Editing a minibinder against a stress-response A/B barrel protein

The target is a stress-response A/B barrel domain-containing protein from asterids: MCVSVCVSHGICRSLSLCVYIYSNTHSGGGLRWQMAEFTHLVVVKFKEEVVVEDIIKGLEELVSQVDIVKSFVWGKDIESMEMLRQGFTHAFMMTFGSKDDFTAFQTHPNHMQFSATFSAAIEKIVLLDFPVVAFKTPQ

The starting minibinder is: DVLGVDFDSFSPDNKKIVREHRGVSESIKRMARNGASKASLERNKRRLIRIYEMIEANPGDPQYERLSRLFLPGMIQVFV

Predicted complex (target, then binder):
């Protein structure tokens, strides 16, 4: 039946538009994908000369100053075999209420000020930014 | 450091990439000084993506790793 609604305006312009309209009318949570939590995952190796504790303290201060960060966790690897770890040592994960909140974080003056310090400290990085798909919610 | 980069040692094609990187690095500094907006952030992201595509067009280039290391801090500053 979705096809008949699209045809009323000539040609169905895209399947994603039809799916979006259908989801809004039938699921009650029709903006779920637009409102999905958004995760900023950063895995790094710091340069040898870096005092990592100072970087982490600065990052914790930044997060405390920006109230749209819903959660922030980090850790240093202690278990991974080097071939699998590939030299990376630390992971940082931030979650936001939406992608728009992540964009607001990136443009925040305190983030802009800190990002220069952070970028200079990094030897290598993996960055993944994604809308969260949850199968089993943590209890 | 950009001033510490030996510009003359790059190939002619790679000098073009380094010049583009210098331009976007100055733009990022202006954004940091003057305040970021969504528009200015997206503009700098597009410029960095274009430079990335120039570097990745020849991953076998003897200077590939040197270009990537030079480029990395600006990528982190804007995308992270």
């Amino acid at each position: 039946m979705c096809v008949s609604v699209c045809v009323s305006h000539g040609i169905c312009r895209s399947l994603s538009l039809c799916v979006y309209i259908y989801s809004n009318t039938h699921s009650g949570g029709g903006l779920r994908w637009q409102m999905a939590e958004f995760t900023h995952l950063v895995v790094v190796k710091f340069k040898e000369e870096v005092v990592v504790e100072d970087i982490i303290k600065g990052l914790e201060e930044l997060v405390s100053q920006v109230d749209i960060v819903k959660s922030f966790v980090w850790g240093k690897d202690i278990e991974s075999m080097e071939m699998l770890r590939q030299g990376f040592t630390h992971a940082f994960m931030m979650t936001f209420g939406s992608k728009d909140d992540f964009t607001a974080f990136q443009t925040h003056p305190n983030h802009m000020q800190f990002s220069a310090t952070f970028s200079a400290a990094i030897e290598k990085i993996v960055l993944l930014d994604f809308p969260v798909v949850a199968f089993k919610t943590p209890q | 450091d950009v001033l510490g980069v030996d510009f003359d040692s790059f190939s002619p094609d790679n000098k073009k990439i380094v010049r583009e990187h210098r331009g976007v690095s100055e733009s990022i500094k202006r954004m940091a000084r003057n305040g970021a907006s969504k528009a200015s952030l997206e503009r700098n992201k597009r410029r960095l993506i274009r430079i990335y595509e120039m570097i990745e067009a020849n991953p076998g280039d003897p200077q590939y790793e040197r270009l990537s290391r030079l480029f990395l801090p600006g990528m982190i500053q804007v995308f992270v």

All structures and binding outcomes here are computed predictions, and none has been measured in an experiment.

The first mutant is E56D, at a glutamate in the binder's second helix that has no steady contact with the target. Predicted affinity falls sharply, and the binder can no longer be placed on the target with confidence. Contacts do not explain this, though aspartate is a poorer helix former and may unsettle the fold.

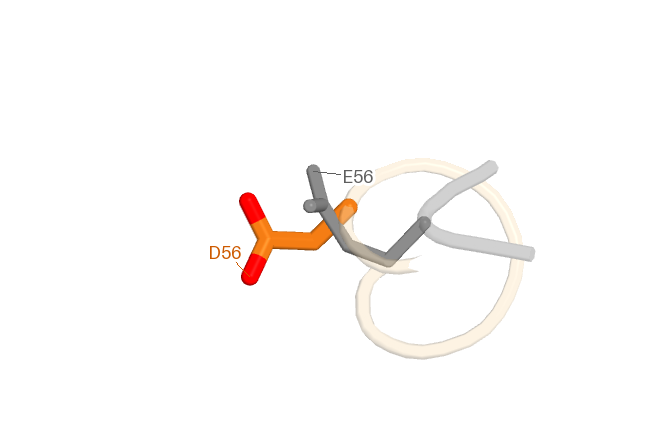
E56D, with the old side chain gray and the new one orange; target residues, blue in close-ups, are too distant to appear here. Here and below, any dashes link polar atoms that lie close in one sampled model; the description keeps to bonds found in a majority of the models.

G74L replaces a glycine in the binder's third helix, also without a steady target contact. Predicted affinity rises, making this the best design so far. The leucine finds no partner on the target, and binder A36 loses touch with target M112. The gain may come from a steadier helix, since leucine favors that shape far more than flexible glycine does.

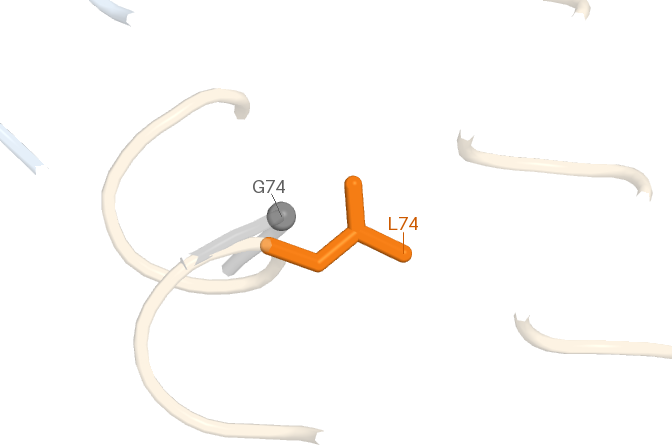
G74L, with no target residue close enough to show.

With L74 carried forward, Y52S+I76E changes a second-helix tyrosine that makes no lasting target contact and a third-helix isoleucine nestled against target F118, S119, I122 and I125. The pair is predicted to be deleterious. The glutamate hydrogen-bonds to S119 and still meets I122, but gives up F118 and I125, while binder Q77 loses target S115. A charge probably suits this greasy patch poorly, although Y52S may contribute.

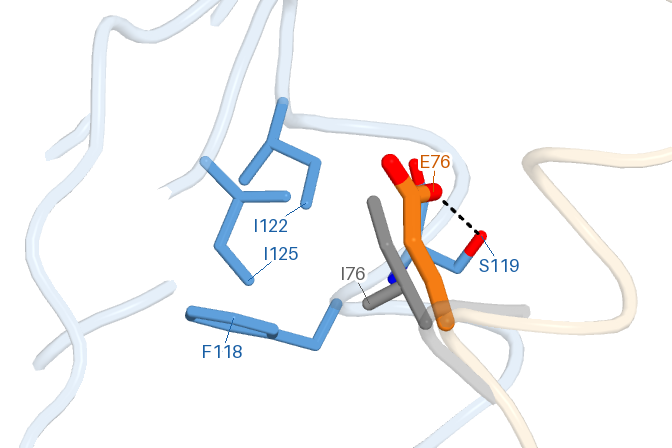
I76E beside target F118, S119, I122 and I125.

I76H edits that same isoleucine alone. Predicted affinity is much lower. Histidine keeps target S119, I122 and I125 but loses F118. Binder P73 gains a backbone hydrogen bond to target S119, and binder Q77 again parts from target S115. Both polar replacements at position 76 lose F118, suggesting that hydrophobic packing there matters.

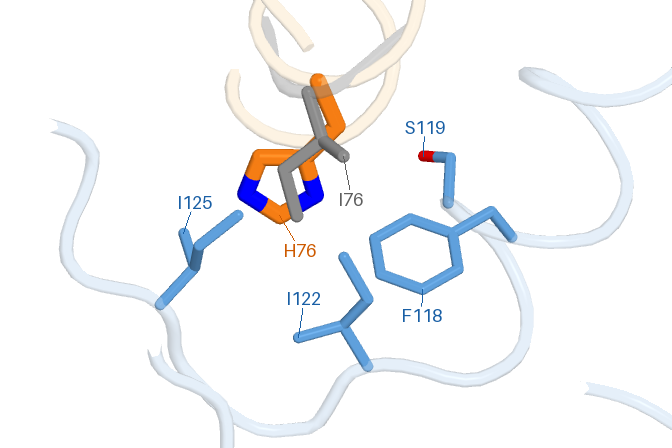
I76H beside target F118, S119, I122 and I125.

M31V+Q77S shortens a first-helix methionine lying against target M112 and a third-helix glutamine lying against target S115 and A116. Predicted affinity falls. Valine still reaches M112, whereas serine only grazes target S115 and S119. The lost reach at position 77 is a plausible cause, but the two edits cannot be separated.

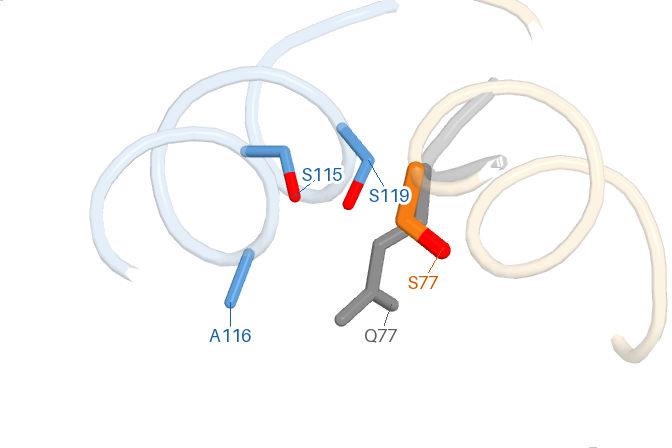
Q77S with target S115, A116 and S119.

A36K+F79L alters a loop alanine touching target T107 and a third-helix phenylalanine whose backbone hydrogen-bonds to target Q106. This mutant has lower predicted affinity. Both contacts survive and the lysine adds target P109, but the binder shifts, and its K45 loses a hydrogen bond to Q106. Either edit could be disturbing how the binder sits.

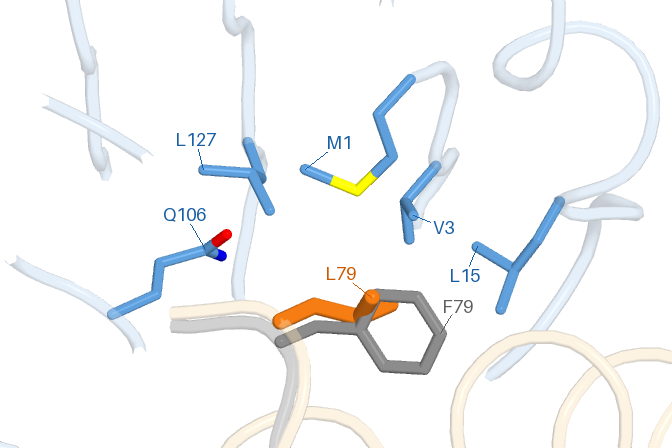
F79L with target M1, V3, L15, Q106 and L127.

In P73I+V78L, both old residues belong to the third helix, where the proline brushes target S119 and the valine brushes target Q106. The combination is predicted to be deleterious. The replacements remain just as marginal. Elsewhere, binder A36 gains a backbone hydrogen bond with target T107, and binder V80 meets target I125. Binder R69 also approaches target K47, another positive charge, but these mixed changes offer no clear explanation.

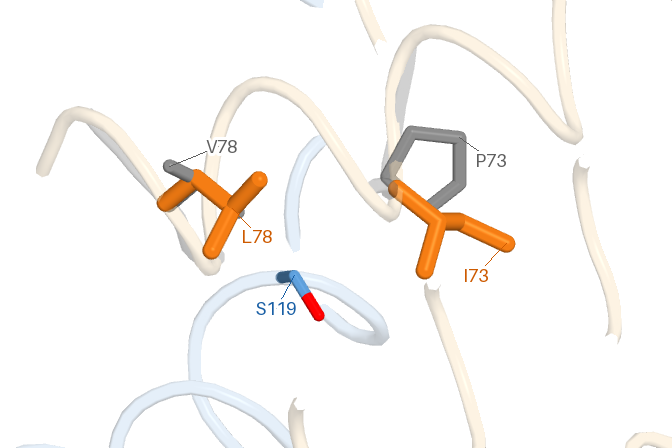
V78L and P73I with target S119.

F71L+P73Y swaps the same proline near target S119, along with a third-helix phenylalanine that has no steady target contact. Predicted affinity is higher, and this becomes the best design so far. The tyrosine rests against target S119 and A120, and its backbone hydrogen-bonds to S119. Binder A36 regains target M112, and binder R69 bonds to the backbone of target E123 despite nearing K47. The ring probably extends the interface, though F71L may also help.

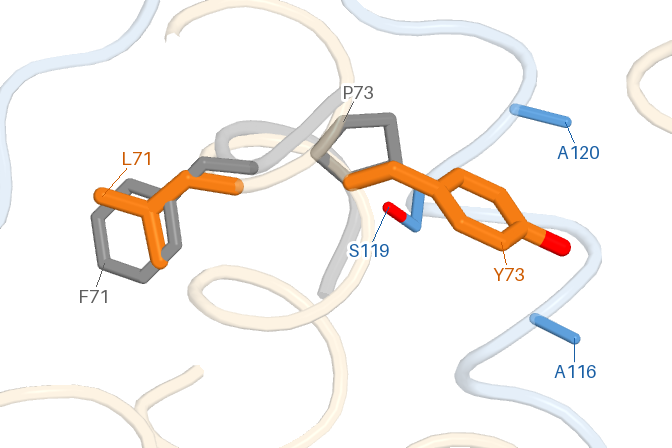
P73Y and F71L with target A116, S119 and A120.

On the design now carrying L71, Y73 and L74, R30E reverses the charge of a first-helix residue with no regular partner on the target. The edit is predicted to be neutral and is not kept. Glutamate makes no steady contact either, which may be why the sign of the charge matters little.

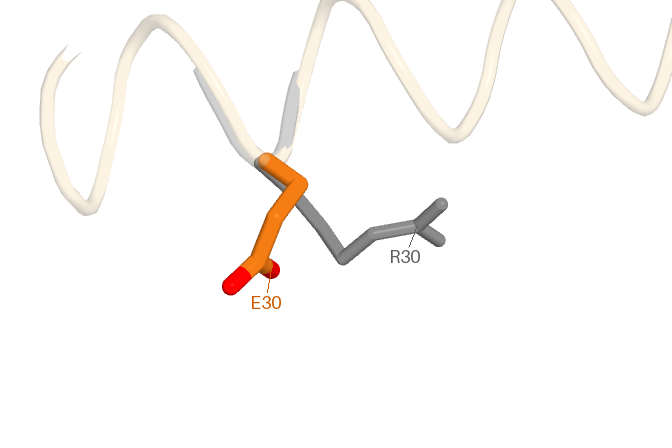
R30E, with no target residue near enough to draw.

A36Q+V78S replaces the loop alanine, now against target T107 and M112, and the valine that skims target Q106. Predicted affinity falls. The new residues make the same contacts, leaving the cause unclear. The loop may prefer a small residue, or serine may weaken the third helix.

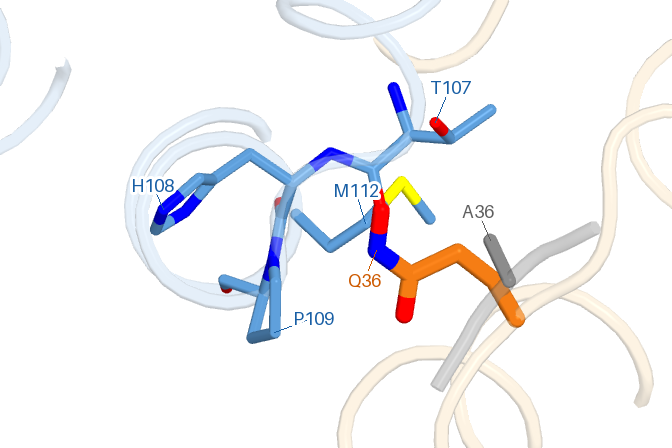
A36Q with target T107, H108, P109 and M112.

H21L+K29Q changes two first-helix residues, neither in steady contact with the target. Predicted affinity rises, and both edits join the best design so far. Neither new residue engages the target, so the contacts give no reason. An effect on the binder's own fold or charge is possible, from either edit.

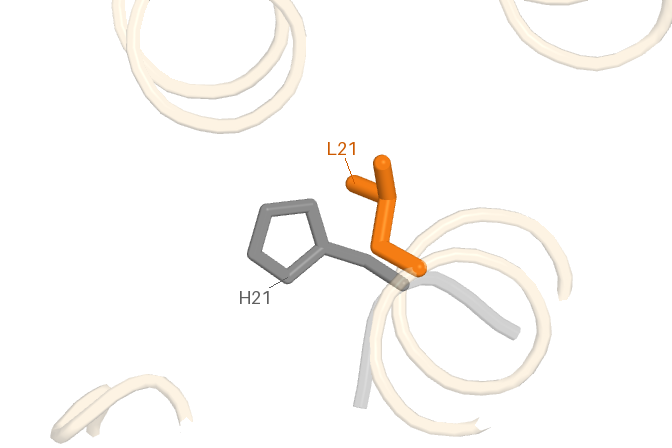
H21L, with no target residue in range.

S37T+V80A edits a loop serine that grazes target T107 and the binder's terminal valine, which sits against target V42 and F118 while its backbone hydrogen-bonds to target H40 and H111. Predicted affinity is essentially unchanged, and the edits are left behind. Threonine grazes T107 too. Alanine trades V42 and F118 for target L127 but keeps both hydrogen bonds, which may count for more than the exact packing.

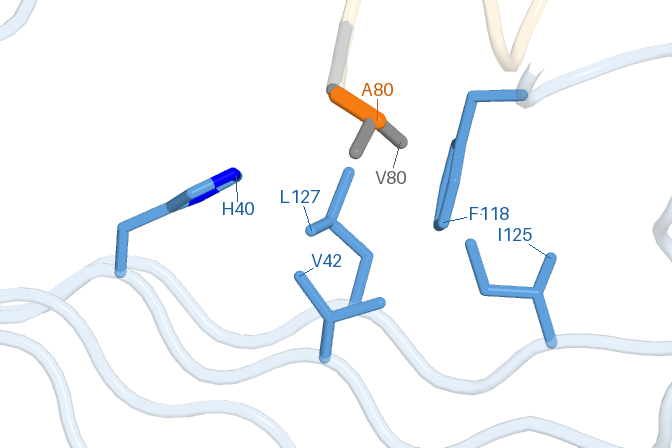
V80A among target H40, V42, F118, I125 and L127.

S37M+F79K revisits the serine near target T107 and the phenylalanine whose backbone bonds to target Q106. Here predicted affinity falls steeply. Methionine has no steady target contact, while lysine keeps the backbone bond and reaches target L127. Putting a charge in place of an aromatic ring at the interface could be costly, though the loop edit may share the blame.

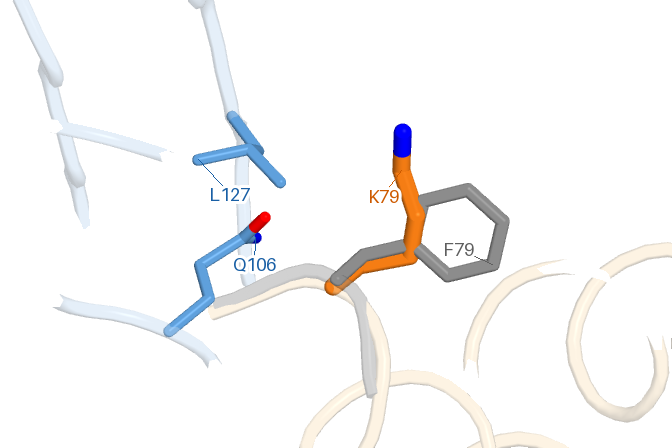
F79K with target Q106 and L127.

A36I+L41N changes the alanine against target T107 and M112, plus a second-helix leucine against target Q106 and T107. Together they are predicted to be deleterious. Isoleucine adds target P109 and binder V80 picks up target I125, but asparagine loses Q106. Poorer packing at position 41, extra bulk at 36, or both may be responsible.

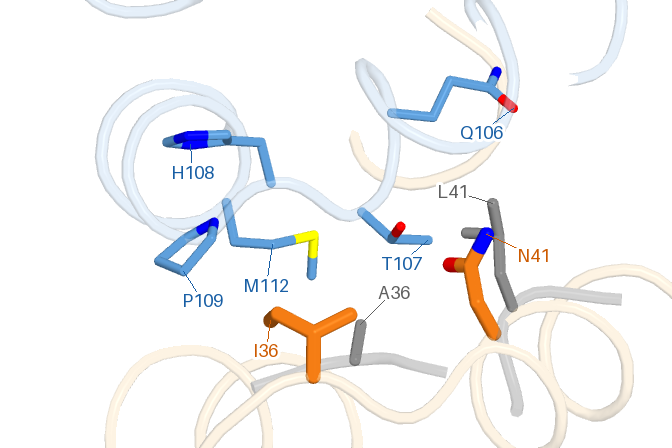
A36I and L41N with target Q106, T107, H108, P109 and M112.

Y73K replaces the tyrosine lying across target S119 and A120. Predicted affinity is lower. Lysine retains the backbone hydrogen bond to S119 but loses the packing against both residues. Because this edit comes alone, it suggests that the ring itself contributes.

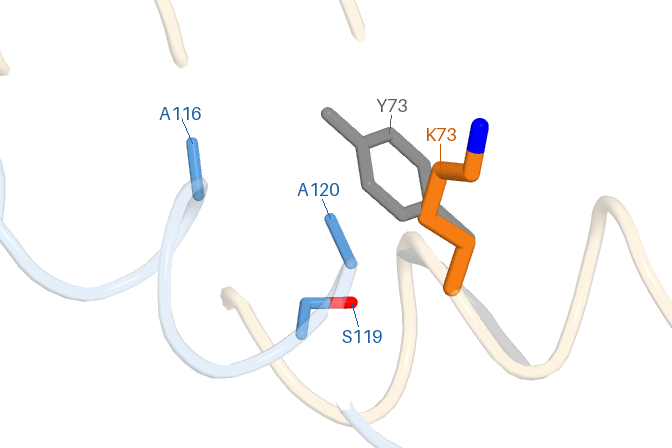
Y73K with target A116, S119 and A120.

Q77L+V80T alters the glutamine, now against target S115, A116 and S119, and the terminal valine against target V42 and F118. Predicted affinity falls. Leucine keeps the glutamine's contacts, and threonine keeps the backbone bonds and F118 but loses V42. Binder A32 also loses target M112. Since V80A gave up V42 without apparent cost, the likelier problems are a hydroxyl in a greasy spot or a leucine beside polar serines.

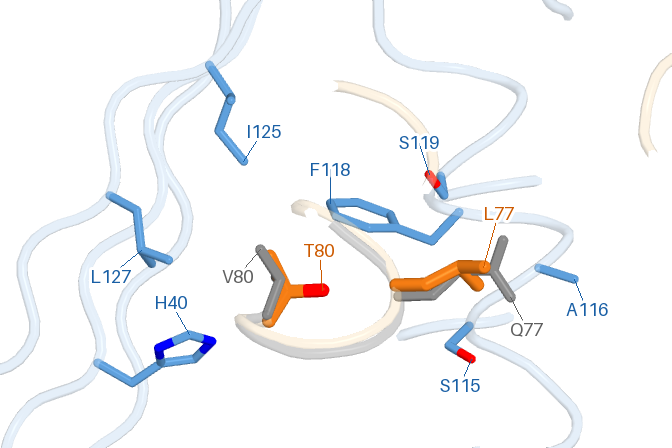
V80T and Q77L with target H40, S115, A116, F118, S119, I125 and L127.

The best design overall carries H21L+K29Q+F71L+P73Y+G74L, and its predicted affinity is far higher than that of the start: DVLGVDFDSFSPDNKKIVRELRGVSESIQRMARNGASKASLERNKRRLIRIYEMIEANPGDPQYERLSRLLLYLMIQVFV

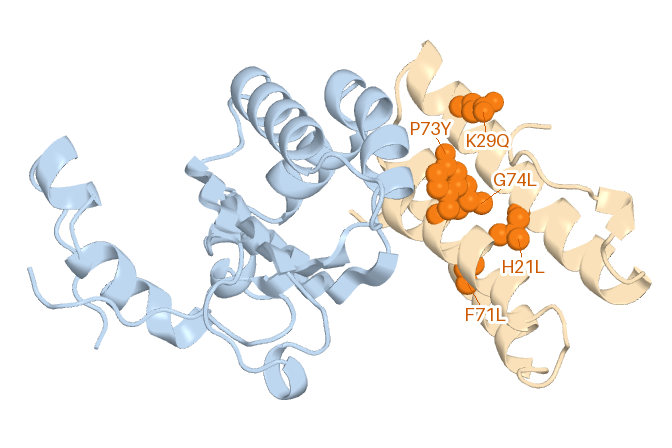
The final complex, with the target pale blue, the binder pale orange and the side chains that differ from the start as orange spheres.

Against this target, the predictions favor an interface carried largely by the binder's third helix and tail. They favor a hydrophobic isoleucine at 76 against target F118, I122 and I125, an aromatic tyrosine at 73 over target S119 and A120, and probably a glutamine at 77 along target S115 and A116. Position 80 appears to suit a small nonpolar residue, with its backbone bonded to target H40 and H111. Binder R69 adds a salt bridge to target E123 in the final model.

On the neighboring patch, binder M31, A36 and L41 cover target M112, T107 and Q106, while binder K45 and the backbone of V78 and F79 hydrogen-bond to Q106. Paired edits suggest, less firmly, keeping 36 small, 41 hydrophobic and 79 aromatic. The clearest things to avoid are a polar residue at 76 and lysine in place of the ring at 73. Positions without target contacts count too: the predictions prefer leucine to glycine at 74 and glutamate to aspartate at 56, in each case the better helix former.